The binder covers a mixed surface on dihydroneopterin aldolase from Prochlorococcus. Strands of the target contribute a tryptophan, an asparagine and an aspartate, while helices add a tyrosine, a glutamine, another asparagine and two lysines.

Target sequence: MNYFLNSNAIHIKDINLWAHVGVLESERINGQDFVLDISFWLDLDESSKLDRLDKSIDYCEAIKAVQKLSYEIKCLTIEYFSDQILNLLESLYGQVPICILLKKCSPPIKGFTGSVLIEKKRNFSSLNN

Starting minibinder, 63 residues: NSIDDEIYDLAFDALMILGRIKKALNELIEENPDDGDLVDFYREAIEELDEIEAILMRIENAV

The two are predicted to dock like this:
């Protein structure tokens, strides 16, 4: 049932993004703050034992790549934005299990002071969710 | 490497601040659409911020 053979993870938290994403034209013109968390599930044992960078995720590269994508993208939905982030991460690191949490920090909804967050997962084995 | 990463972080932080300023100026324009002098002034400021943005993006891409 659970097919994770080596389920060690790297979690990158609180990546600040500026992005022109939203169904309102003002959101796409002005942009707004997002916060992104990325989680990768990898075989980390070889990297830890041998102190080798080529056997682990270069999280600095991931952060810079996502920040550049976020500044350049213009789209309607956080669903599409989150898919583009996942596509980018897969292009950098292959089809490893990835989870992202993408938060629109201050959505322009009158009277609402909270945030909106989407959780997206890719490349996990076929499990009962 | 370490210095290039610091330069990148500073440039990206500046781009975030610049985005917030442009957003605020556009919102002030939307709140005062009939004040032509105010609108012209804010639009000129946004154009200058766009030039700064281009400089910051060049710095970011160089490192």
């Amino acid at each position: 049932m659970n097919y994770f053979l080596n389920s060690n993870a790297i979690h990158i938290k609180d990546i600040n993004l500026w992005a022109h994403v939203g169904v309102l034209e003002s959101e796409r013109i002005n942009g707004q703050d997002f916060v992104l968390d990325i989680s990768f599930w990898l075989d980390l044992d070889e990297s830890s034992k041998l102190d080798r960078l080529d056997k682990s995720i270069d999280y600095c590269e991931a952060i810079k790549a996502v920040q550049k994508l976020s500044y350049e993208i213009k789209c309607l939905t956080i669903e599409y934005f989150s898919d583009q982030i996942l596509n980018l991460l897969e292009s950098l690191y292959g089809q490893v299990p990835i989870c992202i949490l993408l938060k629109k920090c201050s959505p322009p909804i009158k009277g609402f002071t909270g945030s909106v967050l989407i959780e997206k997962k890719r490349n996990f084995s076929s499990l009962n969710n | 490497n370490s210095i290039d990463d610091e330069i990148y972080d500073l440039a990206f932080d500046a781009l975030m601040i610049l985005g917030r300023i442009k957003k605020a100026l556009n919102e002030l324009i939307e709140e005062n659409p009939d004040d032509g002098d105010l609108v012209d002034f804010y639009r000129e400021a946004i154009e200058e911020l766009d030039e700064i943005e281009a400089i910051l993006m060049r710095i970011e891409n160089a490192v």

The binder's first helix runs from D5, paired with target K64, past target Q67, Y71 and W18, to N26, hydrogen-bonded to target N30. Its second helix meets target Y71 and K68. All structures and binding changes here are computed predictions, not measurements. Every mutation is in the binder, and each variant is compared with the baseline, the best design so far.

## Variant 1: M16L

M16, in the first helix, rests against target N16 and W18. How does M16L affect binding?

Result: Favourably. Predicted binding improves, and M16L enters the baseline. Leucine touches the same residues, although binder Y8 loses its hydrogen bond to the backbone of target K64. A less flexible hydrophobic side chain may fill this spot at a lower cost.

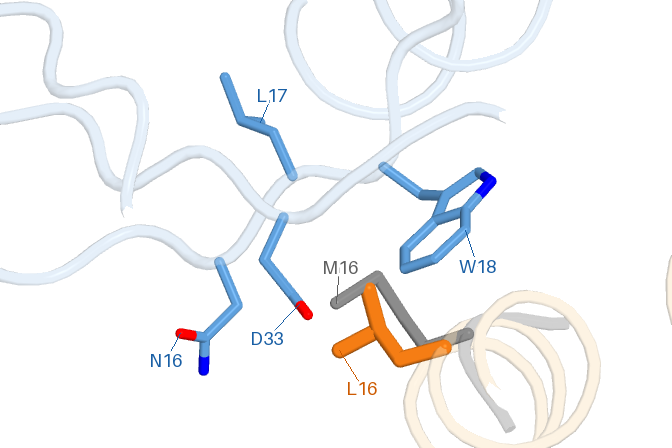
M16L beside target N16, L17, W18 and D33, with the old side chain gray, the new one orange and target residues blue. In every panel, a dashed line is a polar contact in that particular model; the text goes by what most predictions agree on, which may be fewer bonds.

## Variant 2: Y8H

Y8, in the first helix, lies against target K64 and hydrogen-bonds to target Q67. Is Y8H likely to hurt the interaction?

Result: Yes, it is predicted to hurt badly, so the baseline stands. Histidine keeps both contacts, while binder L16 and K23 newly reach target L17 and W18, respectively. The contacts do not explain the loss, though the smaller, more polar ring may cover the lysine less well.

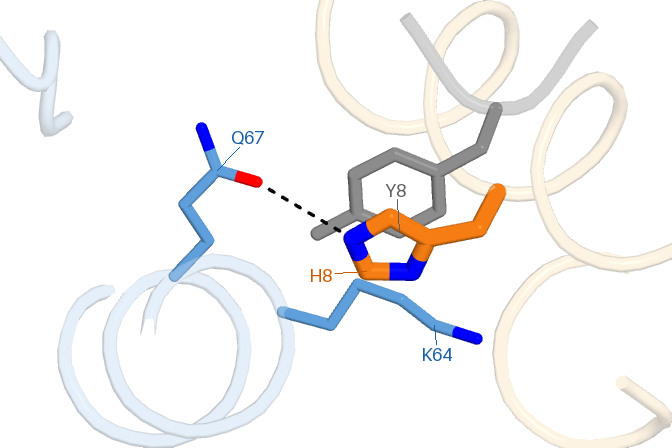
Y8H with target K64 and Q67.

## Variant 3: D5N

D5, early in the first helix, forms a salt bridge with target K64. Is D5N harmful or helpful to the complex?

Result: Neither; the prediction is roughly neutral, and D5 stays. Asparagine hydrogen-bonds to the same lysine, suggesting that an uncharged polar partner is enough.

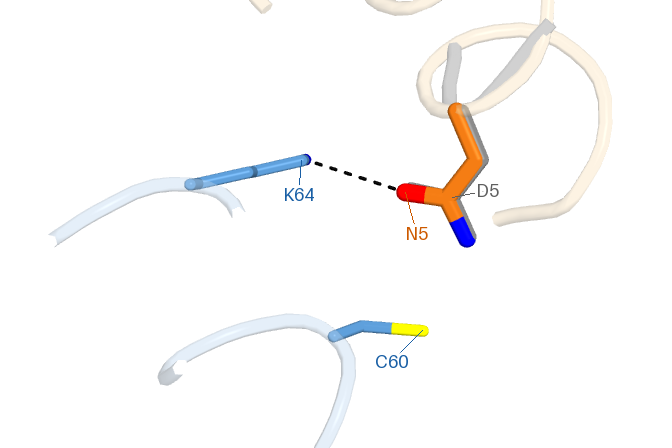
D5N with target C60 and K64.

## Variant 4: R58A

R58, in the second helix, has no lasting contact with the target. What does R58A do to binding?

Result: Predicted binding suffers greatly, and R58 is retained. Alanine makes no contact either. Binder K23 gains contact with target W18, while binder E53 stops leaning on target Y71. Arginine may help position the second helix, but the reason is uncertain.

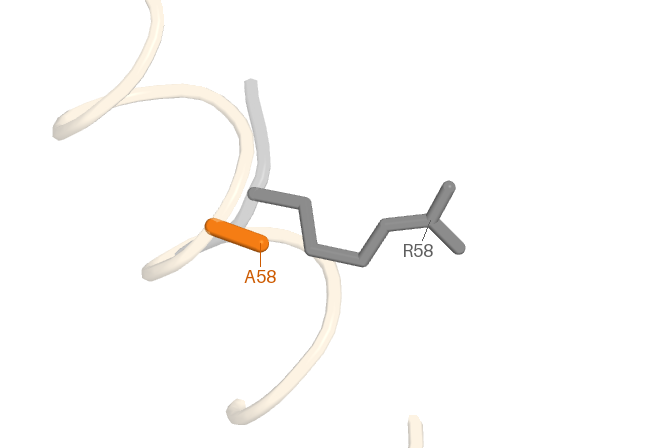
R58A, with no target residue near enough to draw.

## Variant 5: I17A and G19S

In the first helix, I17 makes no steady contact with the target, and G19 only grazes target W18 and N30. Are I17A and G19S together likely to hurt the interaction?

Result: No, it is predicted to stay about the same, and the baseline is unchanged. A17 remains off the interface, while S19 meets target W18 and hydrogen-bonds to target Y71. Binder K23 also reaches the tryptophan, but binder E53 loses its hold on the tyrosine. Gains and losses may cancel, and neither mutation's share is isolated.

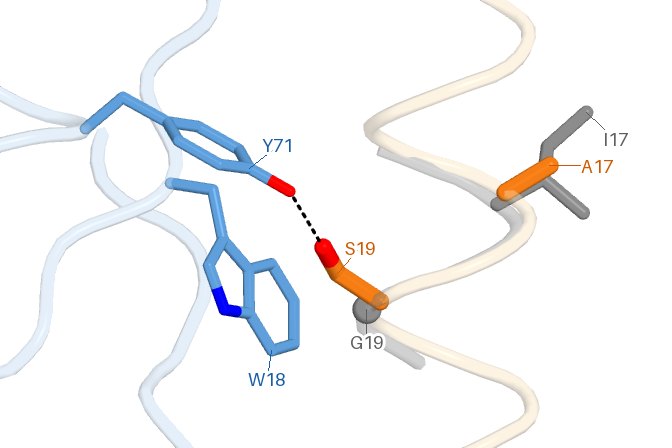
G19S and I17A with target W18 and Y71.

## Variant 6: L15M

L15, in the first helix, sits against target Y71. Does L15M help or harm the complex?

Result: It harms the modelled complex, so L15 stays. Methionine touches the same tyrosine, leaving no obvious explanation in the contacts. Branched leucine may simply fit the ring better.

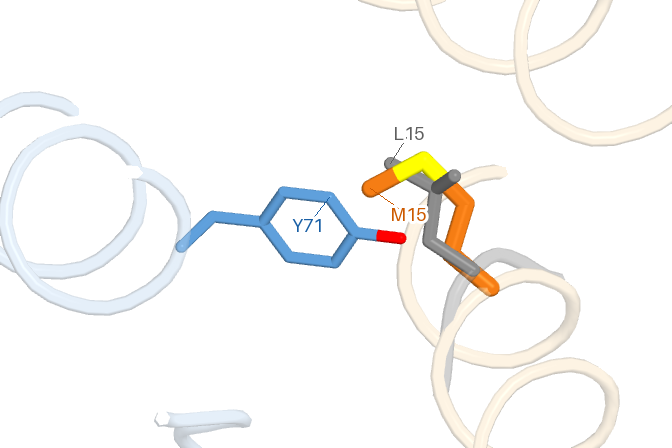
L15M with target Y71.

## Variant 7: G19S and N61D

G19 lightly brushes target W18 and N30. N61, in the second helix, hydrogen-bonds to target K68 in the starting design but has no steady partner in the baseline. What is the effect of G19S with N61D?

Result: Favourable. Predicted binding improves, and both mutations join the baseline. S19 again meets target W18 and hydrogen-bonds to target Y71, while D61 just reaches target K68. Binder K23 gains the tryptophan, and binder M57 leaves the tyrosine. Serine may fill a gap and aspartate may attract the lysine, but neither can take the credit alone.

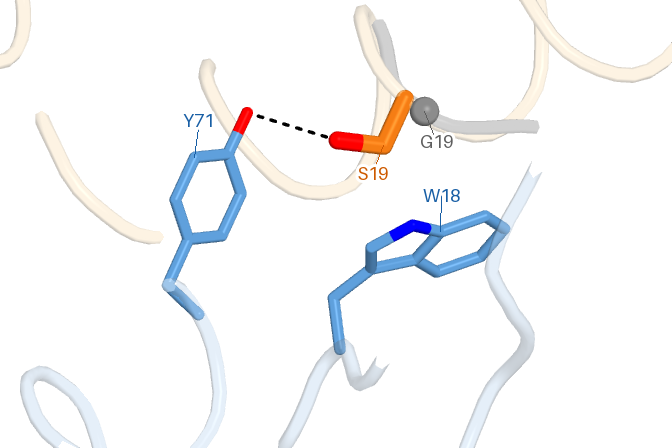
G19S with target W18 and Y71.

## Variant 8: K23S

K23, in the first helix, now lies along target W18 and N30. Would K23S hurt the interaction?

Result: Yes, it is expected to, and K23 is kept. Serine still touches the tryptophan but loses the asparagine, against which binder N26 now settles. Lysine's longer chain probably spans this patch better.

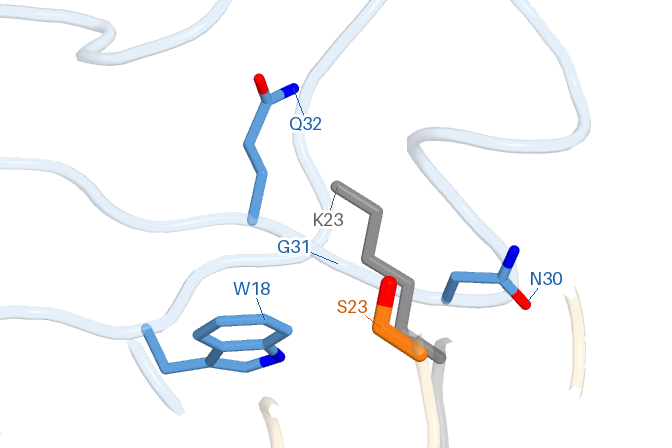
K23S with target W18, N30, G31 and Q32.

## Variant 9: Y8G

Y8 still covers target K64 and hydrogen-bonds to target Q67. Is Y8G helpful or harmful?

Result: Harmful, by prediction, so Y8 stays. Glycine loses both contacts, binder L16 parts from target N16, and binder D5 picks up target C60. Removing the ring probably leaves a gap, and glycine may also loosen the helix.

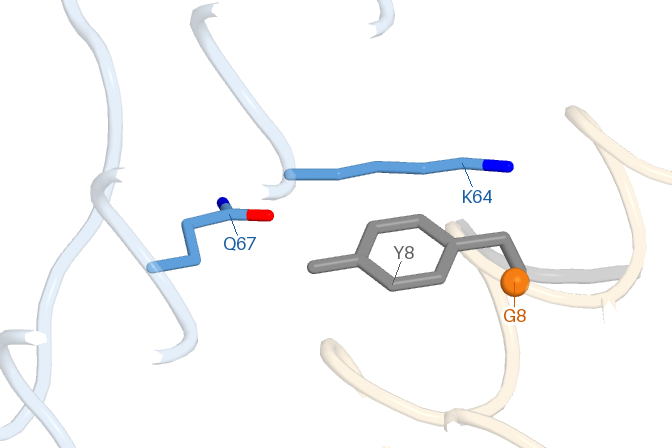
Y8G with target K64 and Q67.

## Variant 10: R58A

In the baseline that now carries S19 and D61, R58 still has no steady target partner. How does R58A affect binding here?

Result: Unfavourably. Computed binding suffers, and R58 remains. Alanine stays off the target, while binder M57 takes over from binder E53 in packing against target Y71. E53 loses this packing in both R58A variants, which hints at an indirect effect on the second helix.

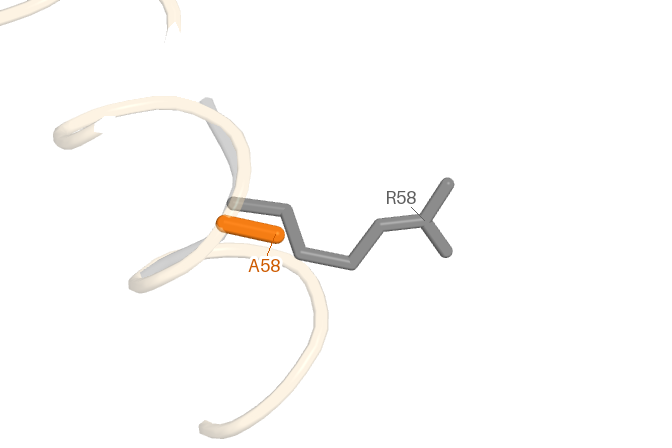
R58A, with no target residue close enough to show.

## Variant 11: F12H

F12, in the first helix, presses against target Q67. Is F12H likely to hurt the interaction?

Result: Yes, the predicted damage is large, and F12 is kept. The variant cannot be placed reliably on the target, so its contacts are unknown. A polar ring may be poorly suited to a spot that accommodates hydrophobic phenylalanine.

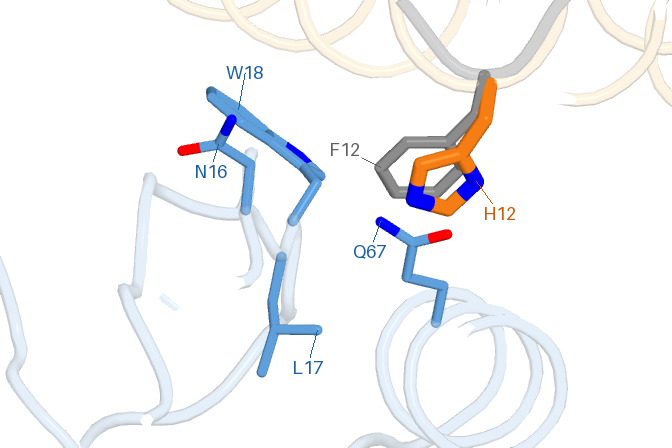
F12H laid onto the earlier design's pose, with target N16, L17, W18 and Q67.

## Variant 12: E53L

E53, in the second helix, rests against target Y71 and hydrogen-bonds to it. Is E53L harmful or helpful to the complex?

Result: Helpful, according to the prediction, and E53L joins the baseline. Leucine only skims the tyrosine, but binder M57 regains contact with that ring, while binder S19 loses its hydrogen bond to it. The tyrosine may be better served by nonpolar neighbours than by a glutamate that must shed water to reach it.

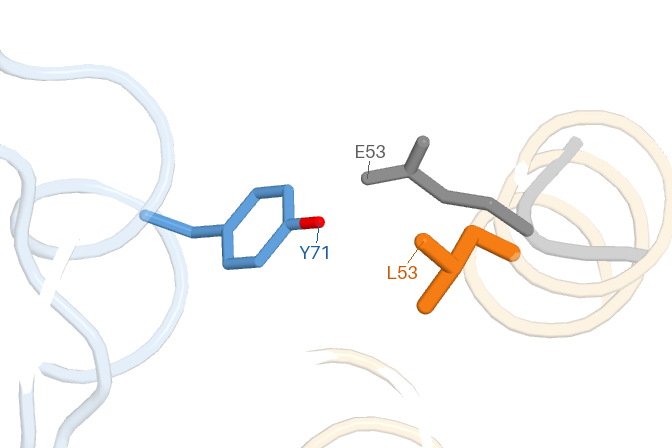
E53L with target Y71.

## Variant 13: E51K

E51, in the second helix, makes no regular contact with the target. What effect does the charge reversal E51K have?

Result: A neutral one. Predicted binding is essentially unaltered, and E51 stays. Lysine finds no target partner either, which may be why the charge matters little.

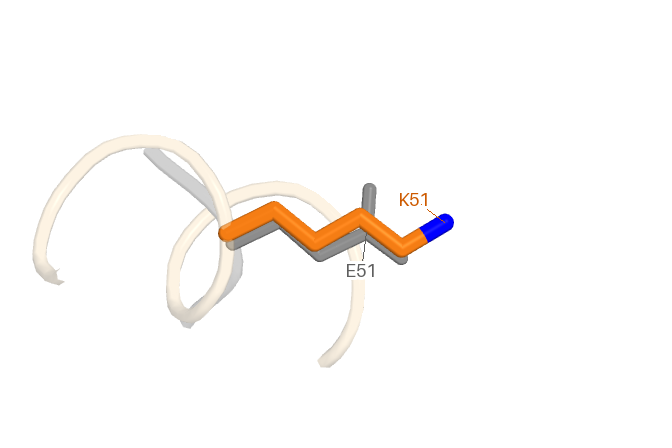
E51K, with no target residue within drawing range.

## Variant 14: Y8F and S19G

Y8 touches target K64 and hydrogen-bonds to target Q67, while S19 sits against target W18. Would combining Y8F and S19G hurt the interaction?

Result: Yes, it is predicted to hurt severely, and neither mutation is kept. No trustworthy bound arrangement emerges. Each mutation removes a hydroxyl, and glycine also makes a helix more flexible, so either or both could be responsible.

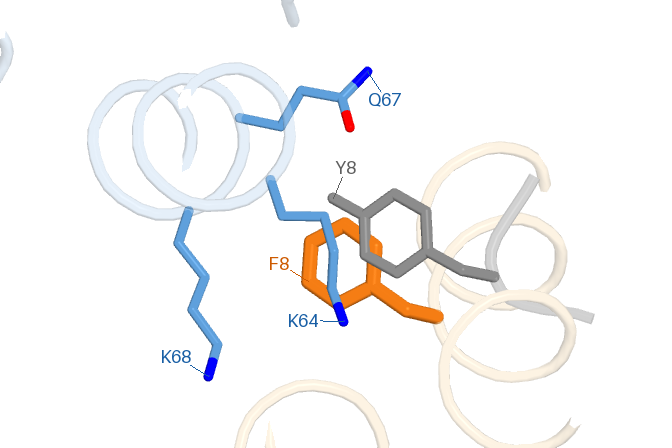
Y8F with target K64, Q67 and K68.

## Variant 15: R20K

R20, in the first helix, lies against target W18 and forms a salt bridge with target D33. Does R20K harm or help the complex?

Result: Neither; modelled binding is about the same, so R20 stays. Lysine preserves both interactions, suggesting that either long, positive side chain can serve.

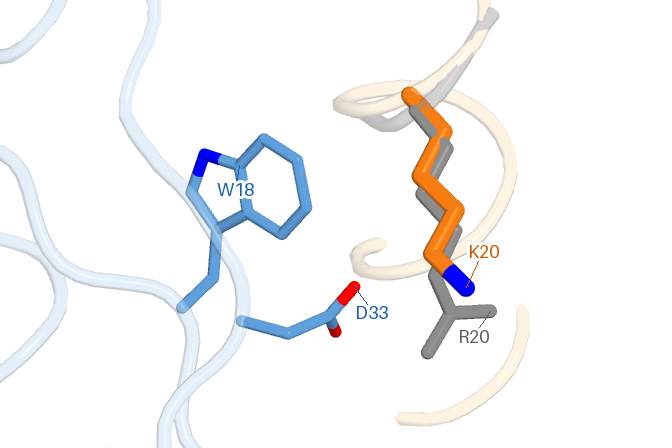
R20K with target W18 and D33.

## Variant 16: K23R

K23 spans target W18 and N30. How does K23R change binding?

Result: Predicted binding suffers, and K23 remains. Arginine reaches the same residues, so the contacts do not account for the drop. Its broad, flat tip may fit less comfortably.

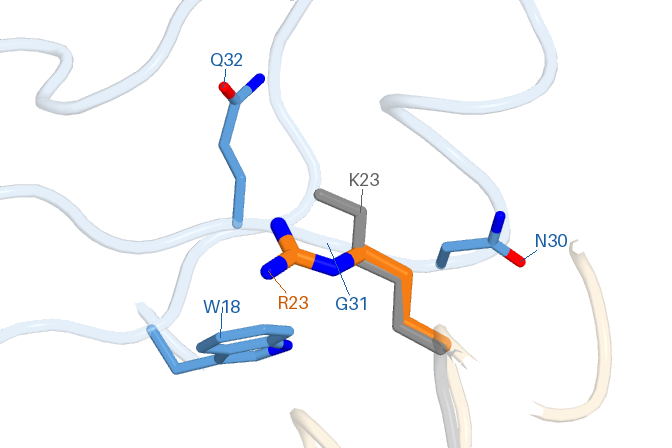
K23R with target W18, N30, G31 and Q32.

## Variant 17: L10R

L10, in the first helix, has no persistent contact with the target. Is L10R likely to hurt the interaction?

Result: No, it is predicted to help, and L10R enters the baseline. Arginine makes no steady target contact either, so the cause is unclear. It might suit an exposed position better or alter the binder's overall charge favourably.

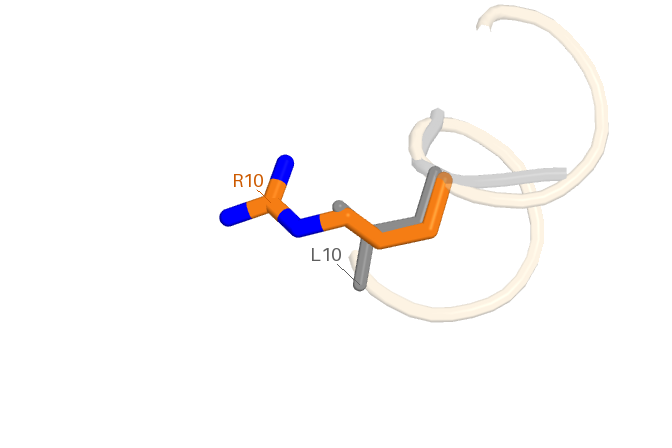
L10R, with no target residue near enough to appear.

## The best design

The best design carries L10R, M16L, G19S, E53L and N61D. It is predicted to bind far better than the starting design, with a confidently modelled interface.

Final sequence: NSIDDEIYDRAFDALLILSRIKKALNELIEENPDDGDLVDFYREAIEELDEILAILMRIEDAV

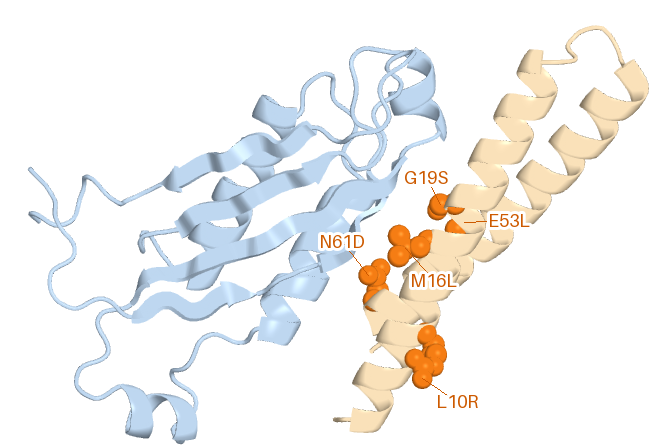
The whole final complex, with the target pale blue, the binder pale orange and side chains that differ from the start as orange spheres.

## What this target wants

The predictions favour a first helix that surrounds target W18 with leucine at 16, a long positive side chain at 20 that also pairs with target D33, and lysine at 23. Serine at 19 joins this cluster, though it is never tested alone. Binder K23 and N26 also hold target N30.

Toward the helix's other end, the favoured residues are tyrosine at 8 for target K64 and Q67, phenylalanine at 12 for target N16 and Q67, and aspartate or asparagine at 5 for target K64. Target Y71 appears to prefer nonpolar company from binder L15 and M57, with L53 nearby. Binder D61 forms a salt bridge with target K68 in the final model, although its separate contribution is unknown.

The predictions argue against histidine at binder positions 8 or 12, glycine at 8, methionine at 15, and serine or arginine at 23. Away from the interface, they favour arginine over leucine at 10 and over alanine at 58, so a residue without target contacts is not necessarily free to change.